Interviewer: What chemical problem does this site pose?

Designer: On this face of bacterial S-adenosylmethionine decarboxylase proenzyme, hydrophobic side chains lie among charged and polar ones, across both helix and strand. An antibody Fv has to cover that mixed surface while compensating the polar groups it takes out of water. All structures and outcomes here are computed, not measured by experiment.

Interviewer: The target sequence is: MAKKFLGIHVIAELHGCNPEILNNPELITQILLKAAKDAKVTVVDYITKKFEPQGVSAVVVISESHITIHTWPEIEYAALDFYTCGEEDPEKAVREIAKDLGTREMTIFKATRGNINKIKKILKQKRENGEDGKNETRAKQIQVLL

The starting Fv is: VH: QVQLVQSGAEVKKPGSSVKVSCKASGGNIIYLPISWVRQAPGQGLEWMGWILSFLDTTNYAQKFQGRVIITADESSNTAYMELNSLKSEDTAVYYCAKASYLEDENGEFAKNRNLDIWGQGTMVTVSS VL: DIVLTQTPLSLPVSLGDQASISCRSSQSLLTIFGNNPLHWYLQKPGQSPKLLIYKASNRFSGVPDRFSGSGSGTDFTLKISRVEAEDLGVYFCSQGPFDMPFTFGAGTKLELK

Predicted structure:
Amino acid sequence: MAKKFLGIHVIAELHGCNPEILNNPELITQILLKAAKDAKVTVVDYITKKFEPQGVSAVVVISESHITIHTWPEIEYAALDFYTCGEEDPEKAVREIAKDLGTREMTIFKATRGNINKIKKILKQKRENGEDGKNETRAKQIQVLL
Amino acid sequence: QVQLVQSGAEVKKPGSSVKVSCKASGGNIIYLPISWVRQAPGQGLEWMGWILSFLDTTNYAQKFQGRVIITADESSNTAYMELNSLKSEDTAVYYCAKASYLEDENGEFAKNRNLDIWGQGTMVTVSS
Amino acid sequence: DIVLTQTPLSLPVSLGDQASISCRSSQSLLTIFGNNPLHWYLQKPGQSPKLLIYKASNRFSGVPDRFSGSGSGTDFTLKISRVEAEDLGVYFCSQGPFDMPFTFGAGTKLELK
């Protein structure tokens, strides 16, 4: 099975969200953790910050990836991103989060990250130039993925 | 400020069930993470499970799986813990407690929650 | 599950003594953000537990400054600089992330000699 990229990154604009939920750091945290559990990703750690006069920022660190959100309750908006390692698409989990926030309108952008063919080309160029020892730990990790 | 008031003491026979209530004031129960903790006479604290009703999320300690049901009712603003197939070792004081995030000096909410508001406790006695 | 081991289980004191209670976790509680989410409760006779210390070292509102918490990773300590009669009771350490069960230490009874 040829892997073509390291991960999939879903970025979402969430509009018309429930401002009481957007301003609740505990609910925001629980919404993200539930989405991670339903997506079957392993949560490593998480942190949430409440801002004055309102707004929440949260980061959930998952194995090799993350979920982040920043909320603006005053304009009913949230900026969400969900990055997963491998070819598992986090779009279903992003839609679940949007539903739990009461989102009325959503725009999704999706990108593949870490193009494997370009990585292989760069590493091959480094071997031909005699630079292999300078980043051996990082290059070794990528070769395992290849 | 959230307050939690529990139902009164109960005496039960082995094999029966008990349903303890926990009424909230000063907040809407469906947005409150509510834990249930019990304490047998002269013993320590034992976590039974929790509910966050807004997300339809419940979690039970392995020891109580299949015997405990934790629910919440928005209209009465009350959480419930039902323990089935009672045994004498289920004799204990049962507490409901609200989880909280407490902001630290950096404005950060902790990974772990704490139990900052406790109900007064409900004594359940299981005897023949 | 994370096991919290408290020592001692009973701590006889005279009023005015310094008291020290230990809680050891079976796994490190230190987060990648540098937090230690270990909490302390006091249960006075006939009362519900009350929060004293959260996140290892932060005093909860209304808790006197004679109470202090410290520690990181697996080893945590609660200290009382001068024990008063109102401090008598059972002290519990706890931890409980949102996605895992709460666990409590077995308790330490602070009692008069």

Numbering is sequential along each chain, with antibody residues marked VH or VL. In the first round, does pairing VH Y101T with VL P97D weaken binding?

Designer: No, it is predicted to strengthen it, and both enter the parent sequence. In CDR-H3, VH Y101 rests against target E26 and T29, whereas threonine hydrogen-bonds to E26. In CDR-L3, VL P97 has no lasting contact, whereas aspartate lies against target Y46 and hydrogen-bonds to it. VH R113 gains a salt bridge to target E26, and VH K111 loses a backbone hydrogen bond to target Y46. Better polar pairing may explain the gain, but this round cannot credit either substitution alone.

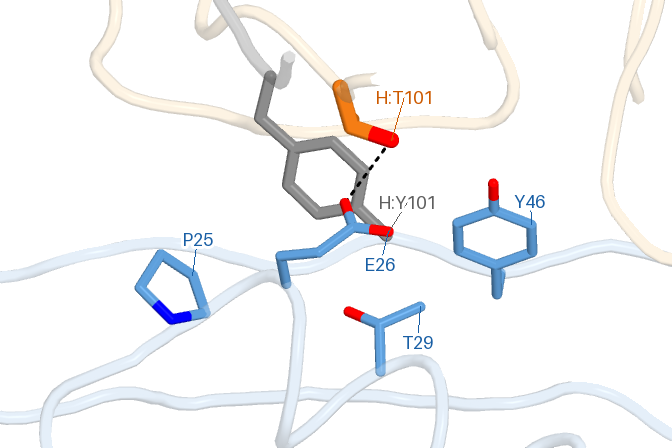
VH Y101T is shown with the old side chain gray, the new one orange, and target P25, E26, T29 and Y46 blue. Here and below, any dashes link polar atoms that lie close in one sampled model; only those that persist from model to model count as bonds in the text.

Interviewer: Gain, loss or no change from VH L52T?

Designer: A predicted loss, so leucine stays. This CDR-H2 residue sits against target L27 and Q30. Threonine offers a hydrogen bond to Q30 instead, and VH T101 loses its bond to target E26. The new bond probably cannot repay the lost packing.

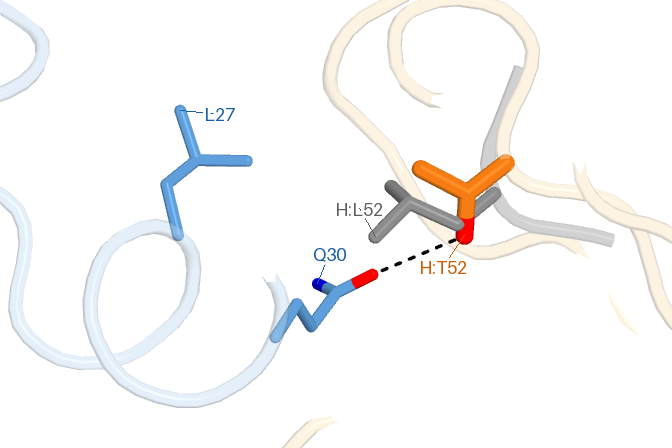
VH L52T is shown beside target L27 and Q30.

Interviewer: Does VL I32D improve complementarity with the target?

Designer: No, modelled binding worsens, and isoleucine is kept. From CDR-L1 it covers target V44, D45 and V61. Aspartate retains only the backbone hydrogen bond to target D45, and VL T31 loses contact with that residue too. Likely costs are the missing hydrophobic surface and two carboxylates brought close together.

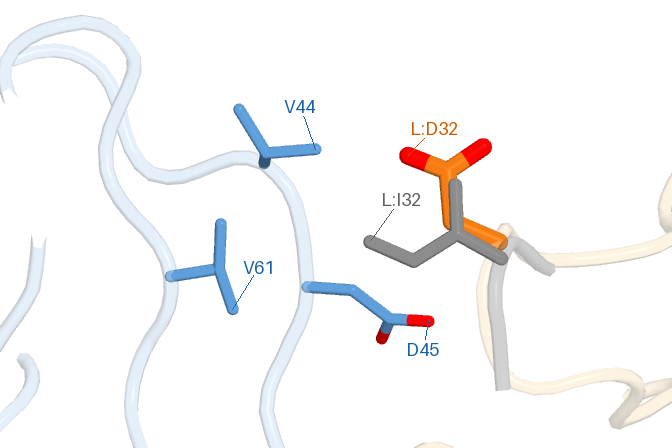
VL I32D appears with target V44, D45 and V61.

Interviewer: Would the VH R113V variant outcompete the parent sequence for the target?

Designer: Plausibly not; they look evenly matched in the predictions, and arginine remains. Valine gives up the salt bridge to target E26 and only grazes target Y46. VH P33, L52 and F109 lose contact with target E26, L27 and K50, respectively. However, VH S100 gains a hydrogen bond to target E26, which may compensate.

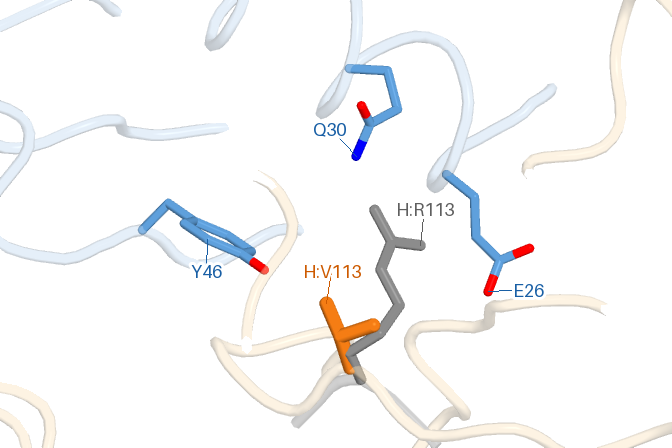
VH R113V is drawn with target E26, Q30 and Y46.

Interviewer: Explain what VL D97I does to binding.

Designer: It impairs predicted binding, so aspartate stays. Its hydrogen bond and packing with target Y46 disappear, and isoleucine finds no stable partner. Target E26 also loses its salt bridge with VH R113, while its hydrogen bond with VH T101 becomes simple contact. This suggests the aspartate supports a polar network spanning both antibody chains.

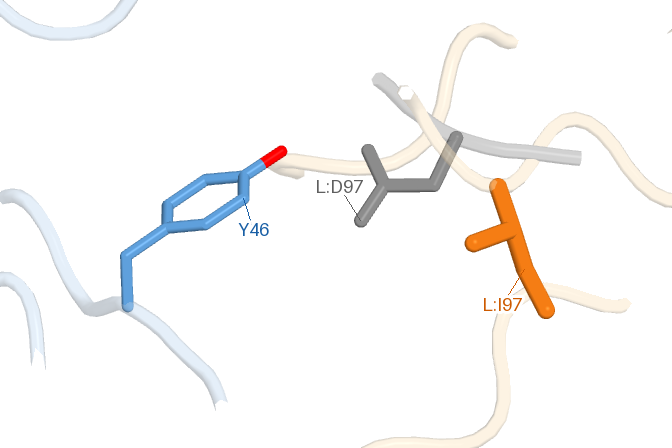
VL D97I is shown with target Y46.

Interviewer: Tell me whether the VH A110R variant gains or loses affinity.

Designer: It gains predicted affinity and becomes the parent sequence. Alanine and arginine both lean on target I47 from CDR-H3, and no new salt bridge appears. Around target L27, VH F54 takes over from VH L52. At target E26, VH S100 gains a hydrogen bond, VH T101 trades its bond for packing, and VH P33 loses contact. Arginine's long aliphatic stem may cover target I47 better, but the contacts leave the cause uncertain.

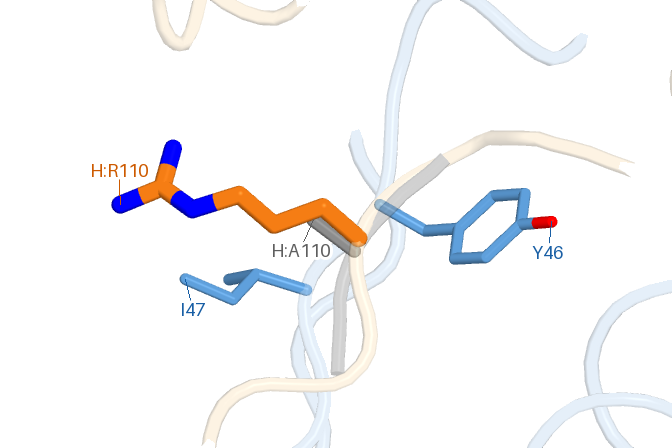
VH A110R appears beside target Y46 and I47.

Interviewer: Does VL F98R weaken binding?

Designer: Yes, by a large computed margin, so phenylalanine is retained. Both side chains touch target L33 from CDR-L3. With arginine, though, VH S100 and T101 lose their hold on target E26, and VH K111 loses a main-chain hydrogen bond that the parent sequence makes with target Y46. A flexible cation probably suits this spot poorly and unsettles the neighbouring CDR-H3.

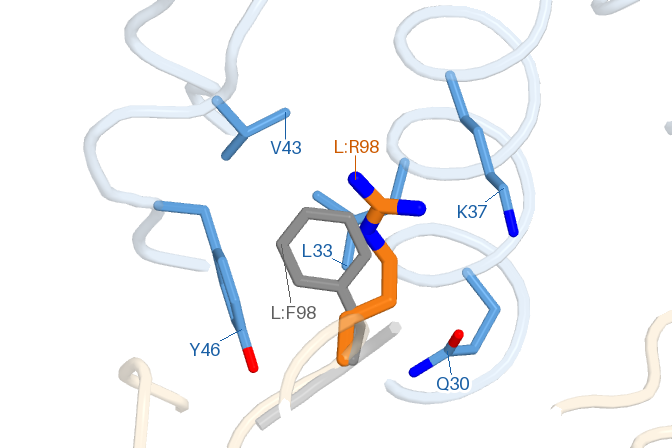
VL F98R is drawn among target Q30, L33, K37, V43 and Y46.

Interviewer: Gain, loss or no change from VH N112G?

Designer: A predicted gain, and it is carried forward. Either residue makes a backbone hydrogen bond to target Y46, so that bond needs no asparagine side chain. VL D97 regains packing against target Y46, while VH T101 loses packing against target E26. Glycine permits backbone angles that strain other residues and may let CDR-H3 settle more comfortably, though the contacts do not establish that.

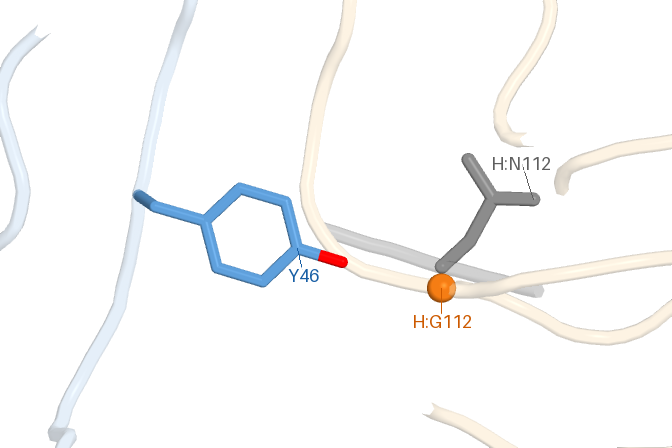
VH N112G is shown next to target Y46.

Interviewer: Does VH L55K improve complementarity at the interface?

Designer: No, computed binding worsens, and leucine stays. From CDR-H2 it nestles among target Q30, I31, K34 and D100. Lysine leaves the first two but forms salt bridges with target E96 and D100. VH F54 and T57 pick up target I31 and K34, respectively, while VH S100 and F109 lose target E26. Charges are costly to take out of water, so the bridges may be worth less than leucine's fit.

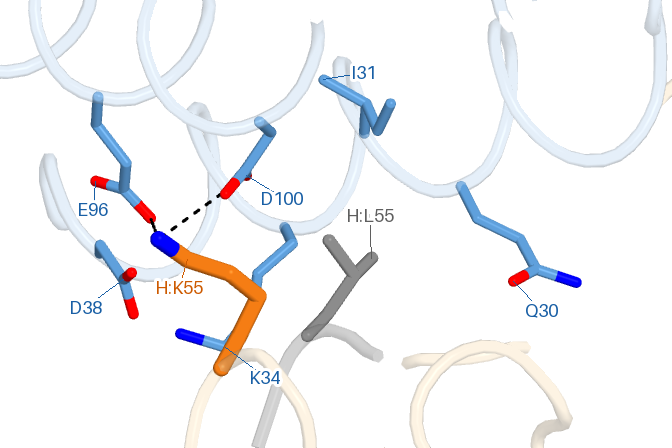
VH L55K appears with target Q30, I31, K34, E96 and D100.

Interviewer: Would VH F109Y outcompete the parent sequence?

Designer: Plausibly not; predicted binding is about level, and phenylalanine remains. Both rings lie against target P25, E26 and T48, with the same main-chain hydrogen bond from CDR-H3 to T48. The added hydroxyl seems to find neither a partner nor an obstacle.

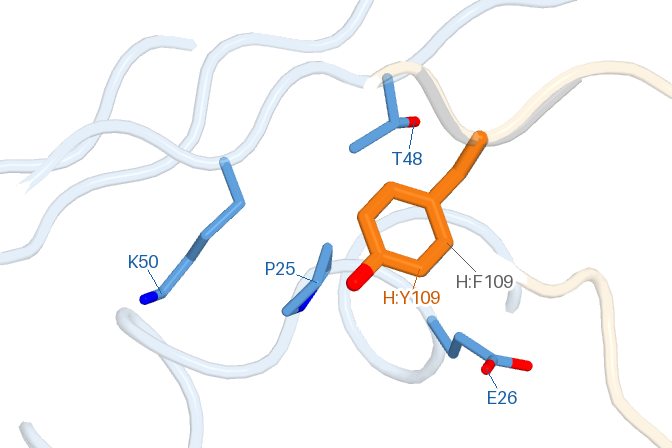
VH F109Y is drawn with target P25, E26, T48 and K50.

Interviewer: Explain what VH E108I does to binding.

Designer: It leaves modelled binding essentially unchanged and is not adopted. Either side chain contacts target I47, suggesting that this CDR-H3 position needs no charge. Hydrogen bonds appear between VH T101 and target E26, and between the backbones of VH G107 and target K50, without evident benefit.

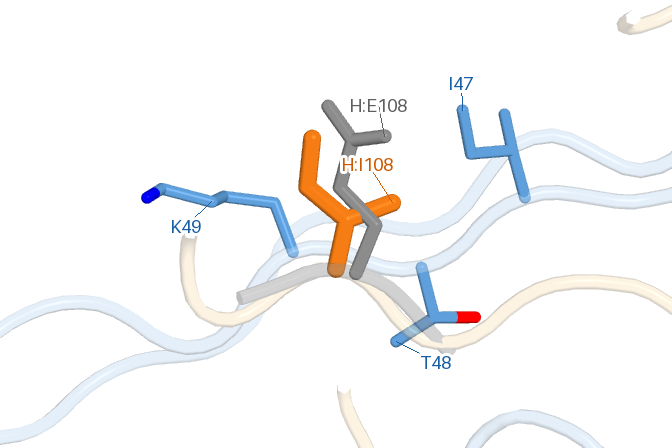
VH E108I is shown alongside target I47, T48 and K49.

Interviewer: Tell me whether VH L55Q together with VH N106D gains or loses affinity.

Designer: The pair loses predicted affinity, so neither is kept. Glutamine still touches target I31 and K34, but replaces leucine's packing against target Q30 and D100 with hydrogen bonds. In CDR-H3, VH N106 has a backbone hydrogen bond to target K49, which aspartate hardly reaches. VH F54 gains contact with target I31, and VL I32 with target V61. Either substitution could be responsible for the loss.

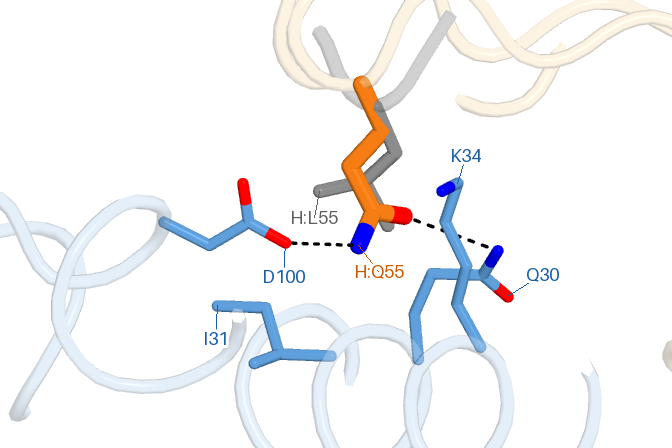
VH L55Q appears among target Q30, I31, K34 and D100.

Interviewer: Does combining VH L55M with VL F98D weaken binding?

Designer: Yes, predicted binding falls sharply, and the parent sequence stands. Methionine keeps target I31 and K34 but loses Q30 and D100. VL F98 now spans target L33, K34 and K37, whereas aspartate only hydrogen-bonds to target Q30. VL D97 also lets go of target Y46, and VH S100 of target E26. The VL F98R result makes the missing ring a suspect, but methionine may contribute.

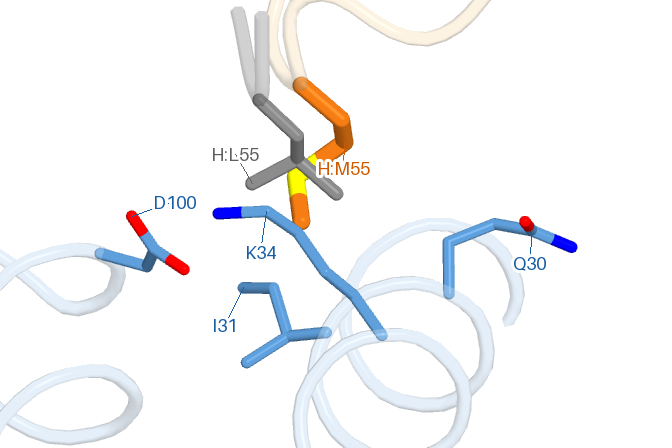
VH L55M is drawn with target Q30, I31, K34 and D100.

Interviewer: Gain, loss or no change from VL I32L?

Designer: No appreciable change is predicted, so isoleucine stays. Leucine preserves the contact with target V44 and the backbone hydrogen bond to target D45, and adds packing against the latter. Either hydrophobic shape seems to serve where aspartate does not.

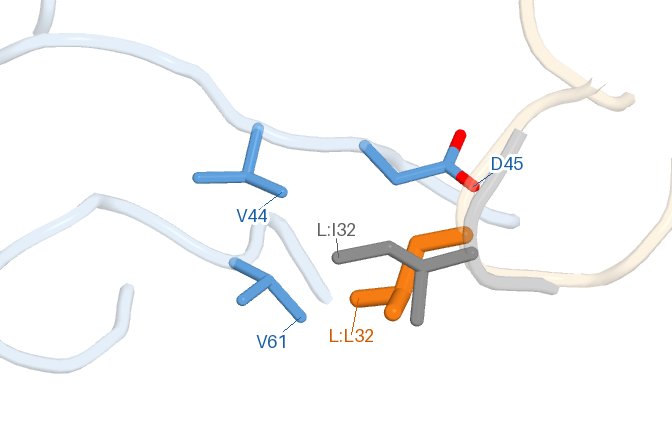
VL I32L is shown beside target V44, D45 and V61.

Interviewer: Which design is best overall?

Designer: The one carrying VH Y101T, A110R and N112G with VL P97D. It is predicted to bind far better than the start, with a confidently modelled interface. Its sequence is: VH: QVQLVQSGAEVKKPGSSVKVSCKASGGNIIYLPISWVRQAPGQGLEWMGWILSFLDTTNYAQKFQGRVIITADESSNTAYMELNSLKSEDTAVYYCAKASTLEDENGEFRKGRNLDIWGQGTMVTVSS VL: DIVLTQTPLSLPVSLGDQASISCRSSQSLLTIFGNNPLHWYLQKPGQSPKLLIYKASNRFSGVPDRFSGSGSGTDFTLKISRVEAEDLGVYFCSQGDFDMPFTFGAGTKLELK

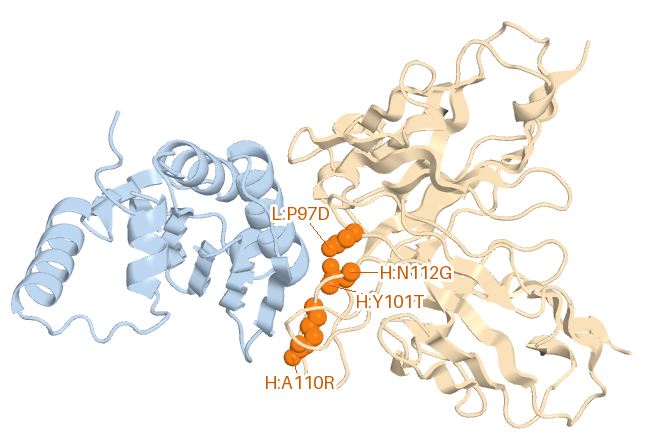
The whole final complex shows the target pale blue, the binder pale orange, and side chains that differ from the start as orange spheres.

Interviewer: What does this target want from a binder?

Designer: Against its helices, the predictions favor leucines at VH 52 and 55 and phenylalanine at VL 98. Along its strands, they favor an aliphatic residue at VL 32 and accept either ring tried at VH 109. VL F33 also covers that region, though it is never varied. The favored polar arrangement has VL D97 meeting target Y46, with VH S100 and T101 meeting target E26. CDR-H3 does better with arginine at VH 110 and glycine at VH 112, while VH 108 and 113 tolerate the hydrophobic replacements tried. The predictions argue against trading fitted hydrophobic side chains for polar or charged ones, above all at VL 98, even when a new hydrogen bond or salt bridge is on offer.